# Side-chain substitutions in a minibinder against an actinomycete DUF6194 protein

The surface that the binder covers on its target, a DUF6194 domain-containing protein from Actinomycetes, consists largely of loops. Prolines, glycines and aromatic rings offer nonpolar packing, while several charged side chains offer salt bridges. The binder, 71 residues long, lays two helices across this surface.

Target sequence: MTLDDIVNLVGSFEGTVALRPQEGDGTPELAWGDVFFYYSPDGTIPTTVQPFATIVTKNYPGDELSQLDRPDAFRVNVVAGKQEFEQLLGVPAREAANAVQADTDDTLAAHPQYGPAGWMSVVNPSSHTESQVGQLLGSAYAVAKGRYERRQL

Starting binder sequence: QRRRIRRQFFRFLLALFGMQLQFIKDLYEEFLEDDDSEESLEELERILRRFSENFERVFRALIEEFERRQQ

The two are predicted to dock like this:
Amino acid sequence: MTLDDIVNLVGSFEGTVALRPQEGDGTPELAWGDVFFYYSPDGTIPTTVQPFATIVTKNYPGDELSQLDRPDAFRVNVVAGKQEFEQLLGVPAREAANAVQADTDDTLAAHPQYGPAGWMSVVNPSSHTESQVGQLLGSAYAVAKGRYERRQL
Amino acid sequence: QRRRIRRQFFRFLLALFGMQLQFIKDLYEEFLEDDDSEESLEELERILRRFSENFERVFRALIEEFERRQQ
Repeated sequence: MTLDDIVNLVGSFEGTVALRPQEGDGTPELAWGDVFFYYSPDGTIPTTVQPFATIVTKNYPGDELSQLDRPDAFRVNVVAGKQEFEQLLGVPAREAANAVQADTDDTLAAHPQYGPAGWMSVVNPSSHTESQVGQLLGSAYAVAKGRYERRQL
Repeated sequence: QRRRIRRQFFRFLLALFGMQLQFIKDLYEEFLEDDDSEESLEELERILRRFSENFERVFRALIEEFERRQQ
């Protein structure tokens, strides 16, 4: 599963927008190559809600445990509900260990920094995790869409 | 051109702040909706402290980049 495979999958979900920072667009260099996925049916990048999923392609200050500064490495990050997080990882999000399998490829783990908020991560997803990543992206999308629709009321 | 690039950088910073604020709002609603016990508040405090420390590191790196672009 490539980075572009994920972008194409999420792009097939109605009402999604992908922010893809790149050189020349004014965004910070730290963010170039990353992807931020939002439910935003008017096509704009919102400033008041979080993305429901992201892809990062390098280490960030304070977020280096996945060792993403290697060639072609990326980490897909997806928010999950409390029950889904605990069912898949065997611990409540509040108790997520930040170092467990943080740099292991194709392995579902708690997000090294935001695991307590229900975020999960996979470094370089492939045959073991690509189906689960797809399911998590669909679930996160559905929650984001539901939150958006409730705000319109 | 330089003004347009600075404006896009600033808009991205605002999006990051908005993301962090929404993060905190969601945590508060999820954590304290059912329980405001001392144990739940202590747990929420630990998580928020960790997020604040991480956000500070990222934000500092971005501000340093923004300042370099002004020169």

Initially, the binder's first helix runs from the target loop at Gly26 to Pro28, past target Phe36 and Tyr114, to target Lys82 and Arg94. The second returns by way of target Gln113 and Tyr60.

Every structure and every effect on binding described here is computed, not measured. Each step substitutes binder residues in the template, the best design so far, and is judged against it.

## Glutamine 8 to glutamate, phenylalanine 9 to leucine and phenylalanine 31 to asparagine

Predicted affinity is essentially unchanged, and the template stays. Binder Glu8 adds target Thr27 to its contact with Gly26. Leu9, however, only grazes target Pro28, losing the phenylalanine's packing along that loop and the backbone hydrogen bond to Gly26, while Asn31 lets go of target Arg94. New contacts from binder Met19 to target Tyr114 and Trp119 may offset these losses.

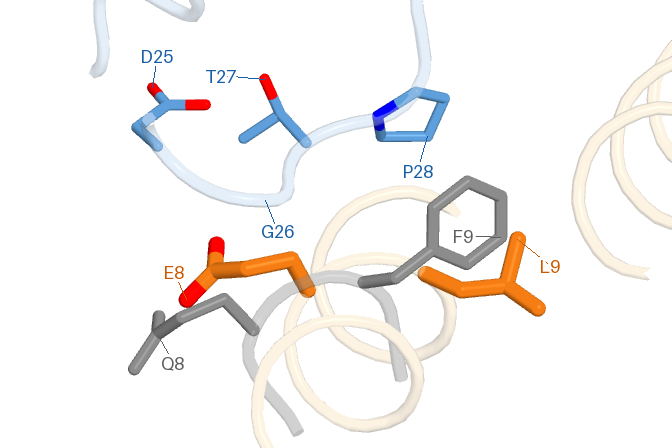
Glutamine 8 to glutamate and phenylalanine 9 to leucine beside target Asp25 to Pro28, with old side chains gray, new ones orange and target residues blue. Dashes in these pictures mark polar contacts in a single prediction; the text counts only contacts that most of the models share.

## Phenylalanine 23 to proline and phenylalanine 51 to leucine

This pair underperforms in silico and is discarded. In the template, both binder rings pack against target Tyr114 and Ala117, with Phe23 also reaching Gln50 and Trp119. The variant cannot be placed reliably on the target. Proline lacks the amide hydrogen needed for helical hydrogen bonding and may distort the first helix, although its effect is not separated from the leucine's.

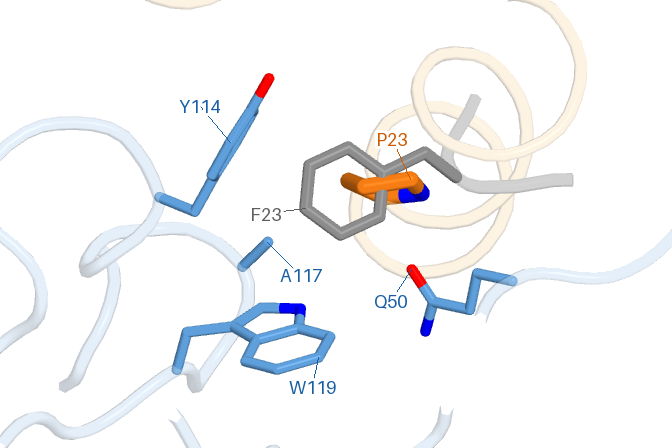
Phenylalanine 23 to proline, with target Gln50, Tyr114, Ala117 and Trp119.

## Arginine 57 to histidine and valine 58 to leucine

The variant performs on a par with the template in silico and is not kept. On the second helix, binder His57 retains the arginine's contact with target Pro61 and adds Gly62, while Leu58 rests on target Tyr60 as valine does. Similar packing plausibly explains the similar result.

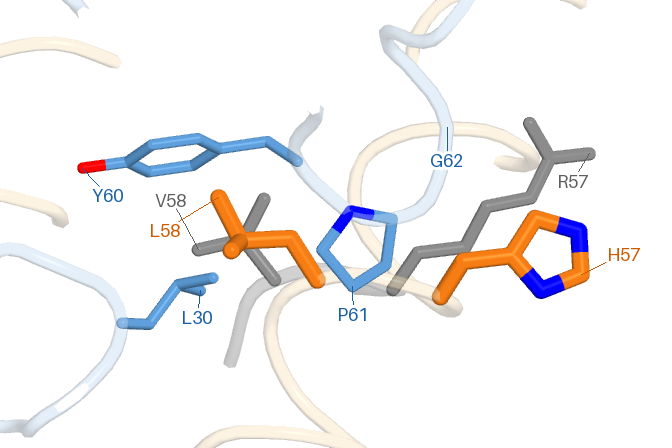
Arginine 57 to histidine and valine 58 to leucine, with target Leu30, Tyr60, Pro61 and Gly62.

## Glutamine 22 to valine

Predicted affinity decreases, so glutamine remains. Binder Gln22 lies against target Gln50, whereas the valine variant yields no dependable model of the complex. A short, branched, nonpolar side chain may suit that polar neighbor poorly, and valine also favors helices less than glutamine does.

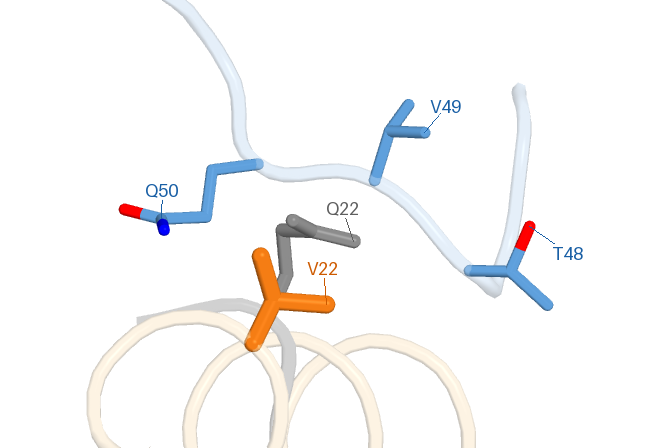
Glutamine 22 to valine, with target Thr48, Val49 and Gln50.

## Leucine 62 to tyrosine and glutamate 65 to isoleucine

Here predicted affinity falls sharply, and both substitutions are rejected. Binder Leu62 packs against target Pro28 and Leu30. Glu65 also touches Pro28 and hydrogen-bonds to the backbone of target Glu29, despite their like charges. The variant's position on the target is uncertain. Tyrosine may crowd the loop and isoleucine cannot make that side-chain hydrogen bond, so either could be responsible.

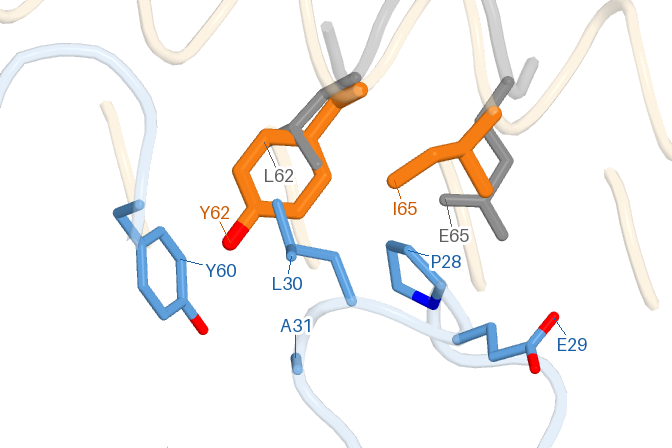
Leucine 62 to tyrosine and glutamate 65 to isoleucine, with target Pro28 to Ala31 and Tyr60.

## Phenylalanine 51 to methionine and alanine 61 to valine

Together these outperform the template in silico and are carried forward. Binder Met51 keeps target Tyr114 but gives up Ala117, and Val61 packs on target Pro61, which alanine scarcely reaches. Elsewhere, binder Leu27 gains target Pro116 and Glu30 forms a salt bridge with target Arg94, while binder Arg57 leaves Pro61. A flexible methionine and a larger nonpolar group at 61 may seat the helices better, but their contributions cannot be separated.

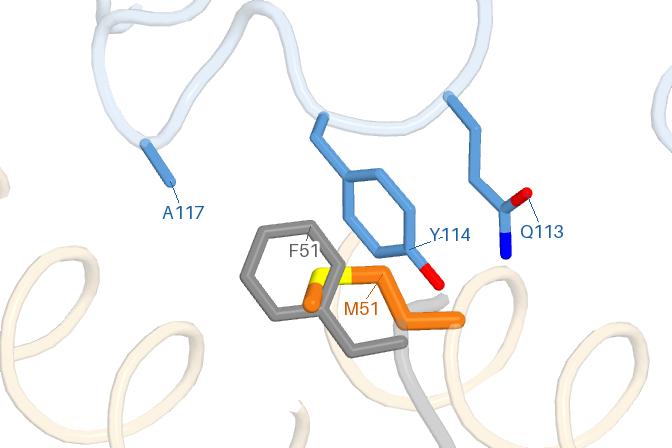
Phenylalanine 51 to methionine, with target Gln113, Tyr114 and Ala117.

## Phenylalanine 9 to leucine, phenylalanine 23 to methionine and glutamate 29 to glutamine

The combination lowers predicted affinity and is set aside. Binder Leu9 preserves the contacts with target Gly26 and Pro28, and Met23 those with target Tyr114 and Trp119. Binder residue 29 loses only a marginal touch on target Lys82. These local changes explain little, though losing the newly acquired Leu27 packing and Glu30 salt bridge may matter.

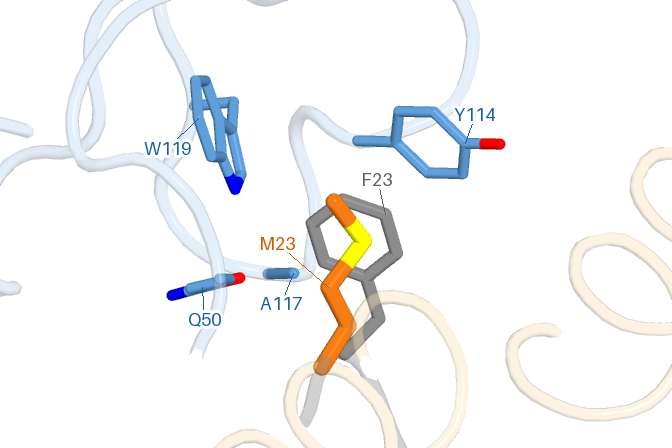
Phenylalanine 23 to methionine, with target Gln50, Tyr114, Ala117 and Trp119.

## Phenylalanine 23 to tyrosine

Predicted affinity holds steady, and the template keeps phenylalanine. Either binder ring packs against target Tyr114 and Trp119, so the added hydroxyl appears to be tolerated without finding a partner. A new salt bridge between binder Asp34 and target Arg94 brings no evident benefit.

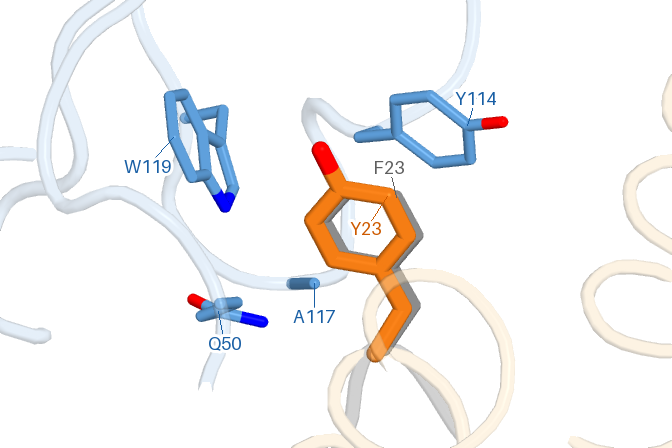
Phenylalanine 23 to tyrosine, with target Gln50, Tyr114, Ala117 and Trp119.

## Phenylalanine 31 to tryptophan, leucine 62 to isoleucine and arginine 69 to valine

This variant underperforms in silico and goes no further. Binder Trp31 still packs against target Arg94, but Ile62 loses target Leu30 while keeping Pro28. Val69 cannot replace the arginine's hydrogen bonds to the backbone of target Gly26 and Thr27, and the backbone bond from binder Phe9 to Gly26 also disappears. A looser hold on this loop is a likely cause, perhaps compounded by lost contacts with target Lys82.

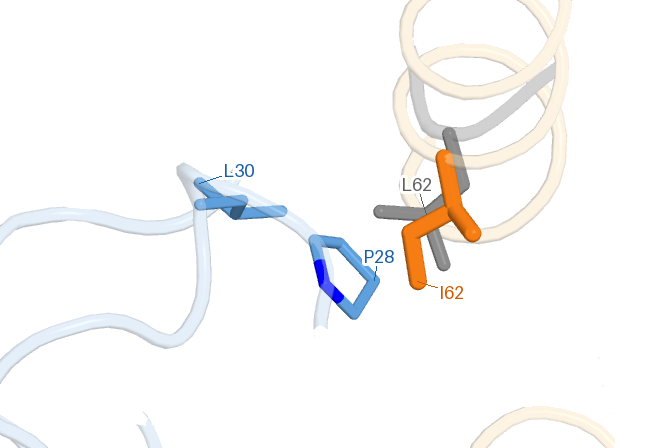
Leucine 62 to isoleucine, with target Pro28 and Leu30.

## Phenylalanine 12 to methionine

With this single substitution, predicted affinity decreases, and the template is retained. Binder Phe12 sits among target Leu19, Thr27, Pro28, Ala31 and Phe36. Methionine reaches most of these, exchanging Ala31 for Pro21, but a slender, flexible chain probably fills this largely nonpolar pocket less well than a flat ring.

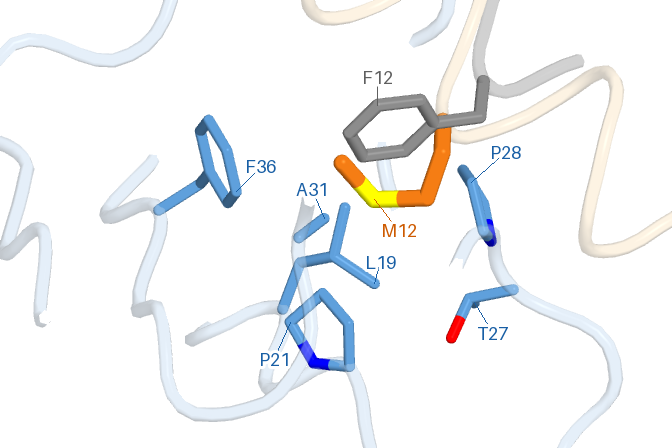
Phenylalanine 12 to methionine, with target Leu19, Pro21, Thr27, Pro28, Ala31 and Phe36.

## Phenylalanine 12 to methionine, glutamate 30 to tryptophan and phenylalanine 31 to tryptophan

In silico the three substitutions roughly match the template, which stays in place. Binder Met12 again loses target Ala31, and now Thr27 too. Trp30 trades the glutamate's salt bridges with target Lys82 and Arg94 for packing across Gly81, Lys82, Ala93, Ala117 and Gly118, plus a backbone hydrogen bond to Lys82. Binder Trp31 stays on Arg94, and binder Glu33 and Asp34 take over the salt bridges. Since Met12 alone is unfavorable, the tryptophans together appear to compensate for it.

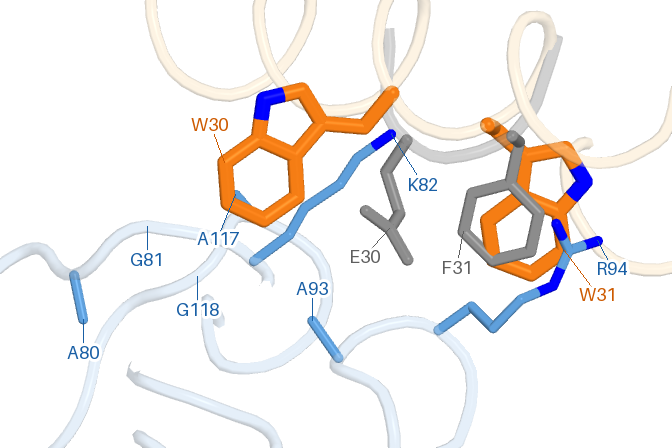
Glutamate 30 to tryptophan and phenylalanine 31 to tryptophan, with target residues including Gly81, Lys82, Ala93, Arg94 and Ala117.

## Phenylalanine 12 to glutamate

A large decrease in predicted affinity rules this substitution out, and no trustworthy binding arrangement emerges. Glutamate would remove the binder's ring from between target Leu19, Pro28 and Phe36 and put a charge in its place. The cost of stripping water from that charge could explain why it fares worse than the nonpolar methionine.

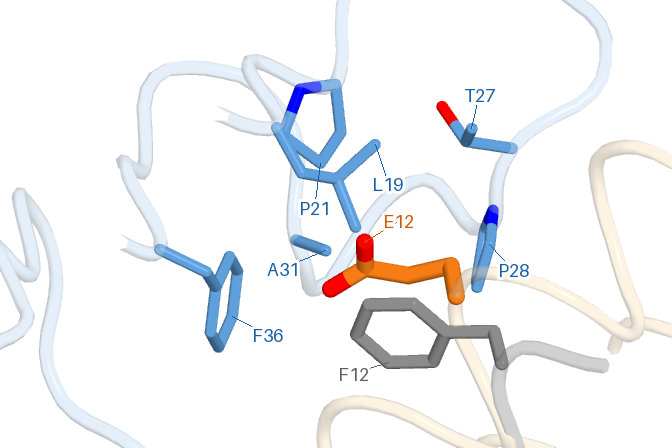
Phenylalanine 12 to glutamate, with target Leu19, Pro21, Thr27, Pro28, Ala31 and Phe36.

## Alanine 15 to isoleucine

Predicted affinity increases, and this variant becomes the template. Binder Ala15 only skims target Tyr38, Pro46 and Thr47, whereas isoleucine packs against Thr47. Nearby, binder Arg11 also gains Thr47 and Phe12 gains target Pro21, although the salt bridge from binder Glu30 to target Arg94 is lost. The larger side chain seems to occupy space that alanine leaves empty.

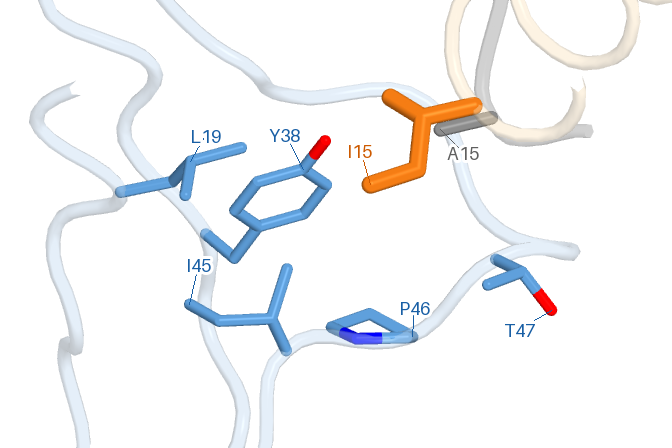
Alanine 15 to isoleucine, with target Leu19, Tyr38, Ile45, Pro46 and Thr47.

## Isoleucine 5 to lysine, isoleucine 15 to threonine and phenylalanine 23 to alanine

The resulting design outperforms the template in silico and replaces it. Binder Lys5 touches target Gly26 as isoleucine does. Thr15, branched like isoleucine but bearing a hydroxyl, exchanges target Thr47 for packing on Phe36 and a hydrogen bond to Tyr38. Ala23 keeps target Tyr114 but loses Ala117, while binder Met19 leaves Phe36 for target Thr54, Tyr114 and Trp119. Removing the ring may make room for that methionine, and the hydrogen bond may help, but neither is tested alone.

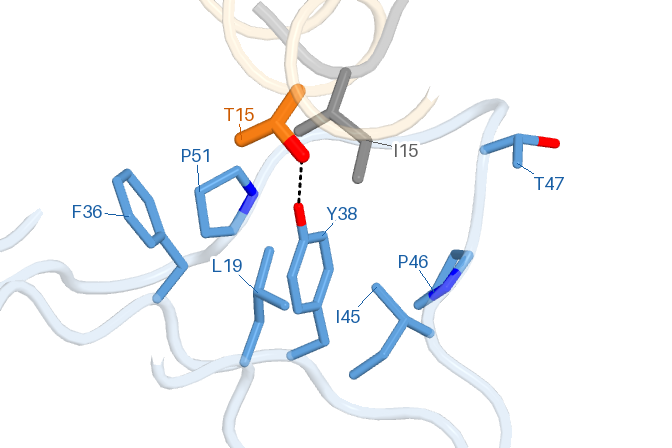
Isoleucine 15 to threonine, with target residues including Phe36, Tyr38, Thr47 and Pro51.

## Tyrosine 28 to threonine, asparagine 54 to tyrosine and arginine 57 to lysine

These substitutions raise predicted affinity, and all three enter the template. Binder Tyr54 gives up the asparagine's hydrogen bond to target Gln113 but packs across Gly62, Asp63, Gln113 and Tyr114, spanning two loops. Binder residue 28 has no lasting target contact in either form, and Lys57 preserves the contact with target Pro61. The broad tyrosine ring is thus the likeliest contributor, though the step does not isolate it.

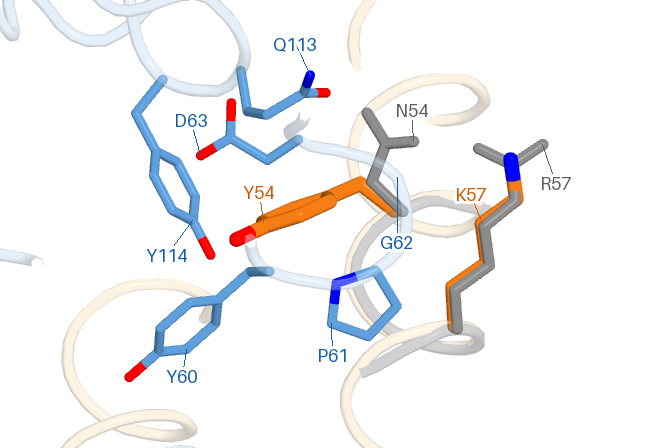
Asparagine 54 to tyrosine and arginine 57 to lysine, with target Tyr60 to Asp63, Gln113 and Tyr114.

## Aspartate 34 to glutamate and glutamate 43 to tryptophan

Predicted affinity shows no clear change, so neither is adopted. In the loop between the binder's helices, residue 34 switches its salt bridge from target Arg94 to Lys82. Binder Trp43 hydrogen-bonds to the backbone of Arg94, which glutamate hardly contacts, and binder Ile47 and Arg50 reach target Ala97. The contacts do not reveal why these additions bring no gain.

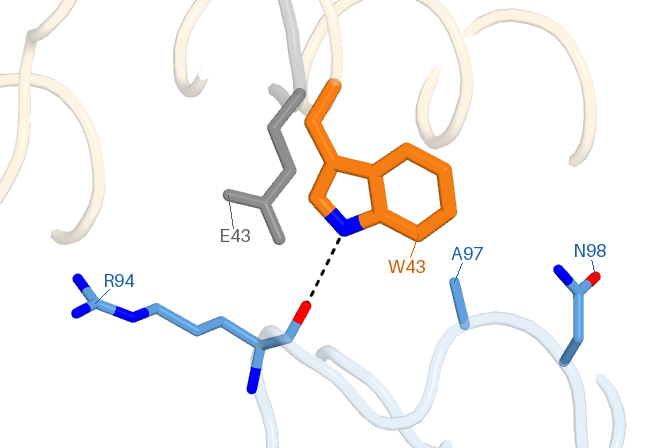
Glutamate 43 to tryptophan, with target Arg94, Ala97 and Asn98.

## The resulting design

The best design carries Lys5, Thr15, Ala23, Thr28, Met51, Tyr54, Lys57 and Val61 in place of the starting residues. It far outperforms the starting binder in silico, and its interface is modelled with confidence.

Final binder sequence: QRRRKRRQFFRFLLTLFGMQLQAIKDLTEEFLEDDDSEESLEELERILRRMSEYFEKVFRVLIEEFERRQQ

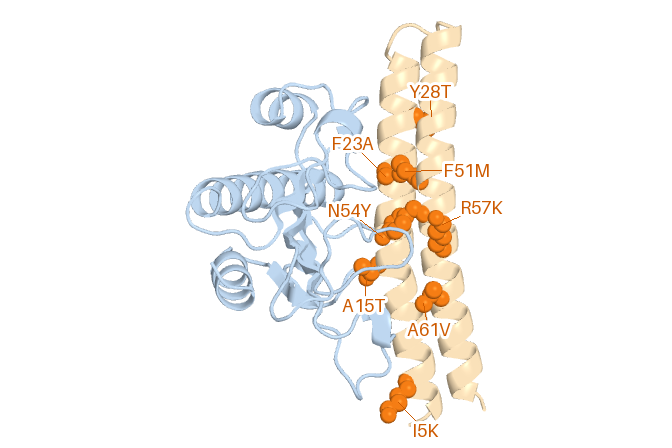
The final complex, with the target pale blue, the binder pale orange and side chains that differ from the start as orange spheres.

## What this target wants from a binder

On the first helix, the predictions favor phenylalanine at binder position 12, between target Leu19, Pro28 and Phe36, and glutamine over valine at 22, beside target Gln50. Position 15 benefits from a branched side chain larger than alanine, with threonine able to hydrogen-bond to target Tyr38. Binder Met19 can cover target Tyr114 and Trp119 when residue 23 is small.

On the second helix, the favored combinations place methionine at 51 against target Tyr114, tyrosine at 54 between two target loops, and valine at 61 against target Pro61. They retain binder Leu62 for nonpolar packing, and Glu65 and Arg69 for hydrogen bonds to the backbone of the target loop from Gly26 to Glu29. Evidence for these positions comes from grouped substitutions, as does the apparent tolerance of varied side chains near target Lys82 and Arg94.

The predictions argue against a negative charge at binder position 12, against disturbing Leu62 together with its hydrogen-bonding neighbors, and, more tentatively, against proline within the first helix.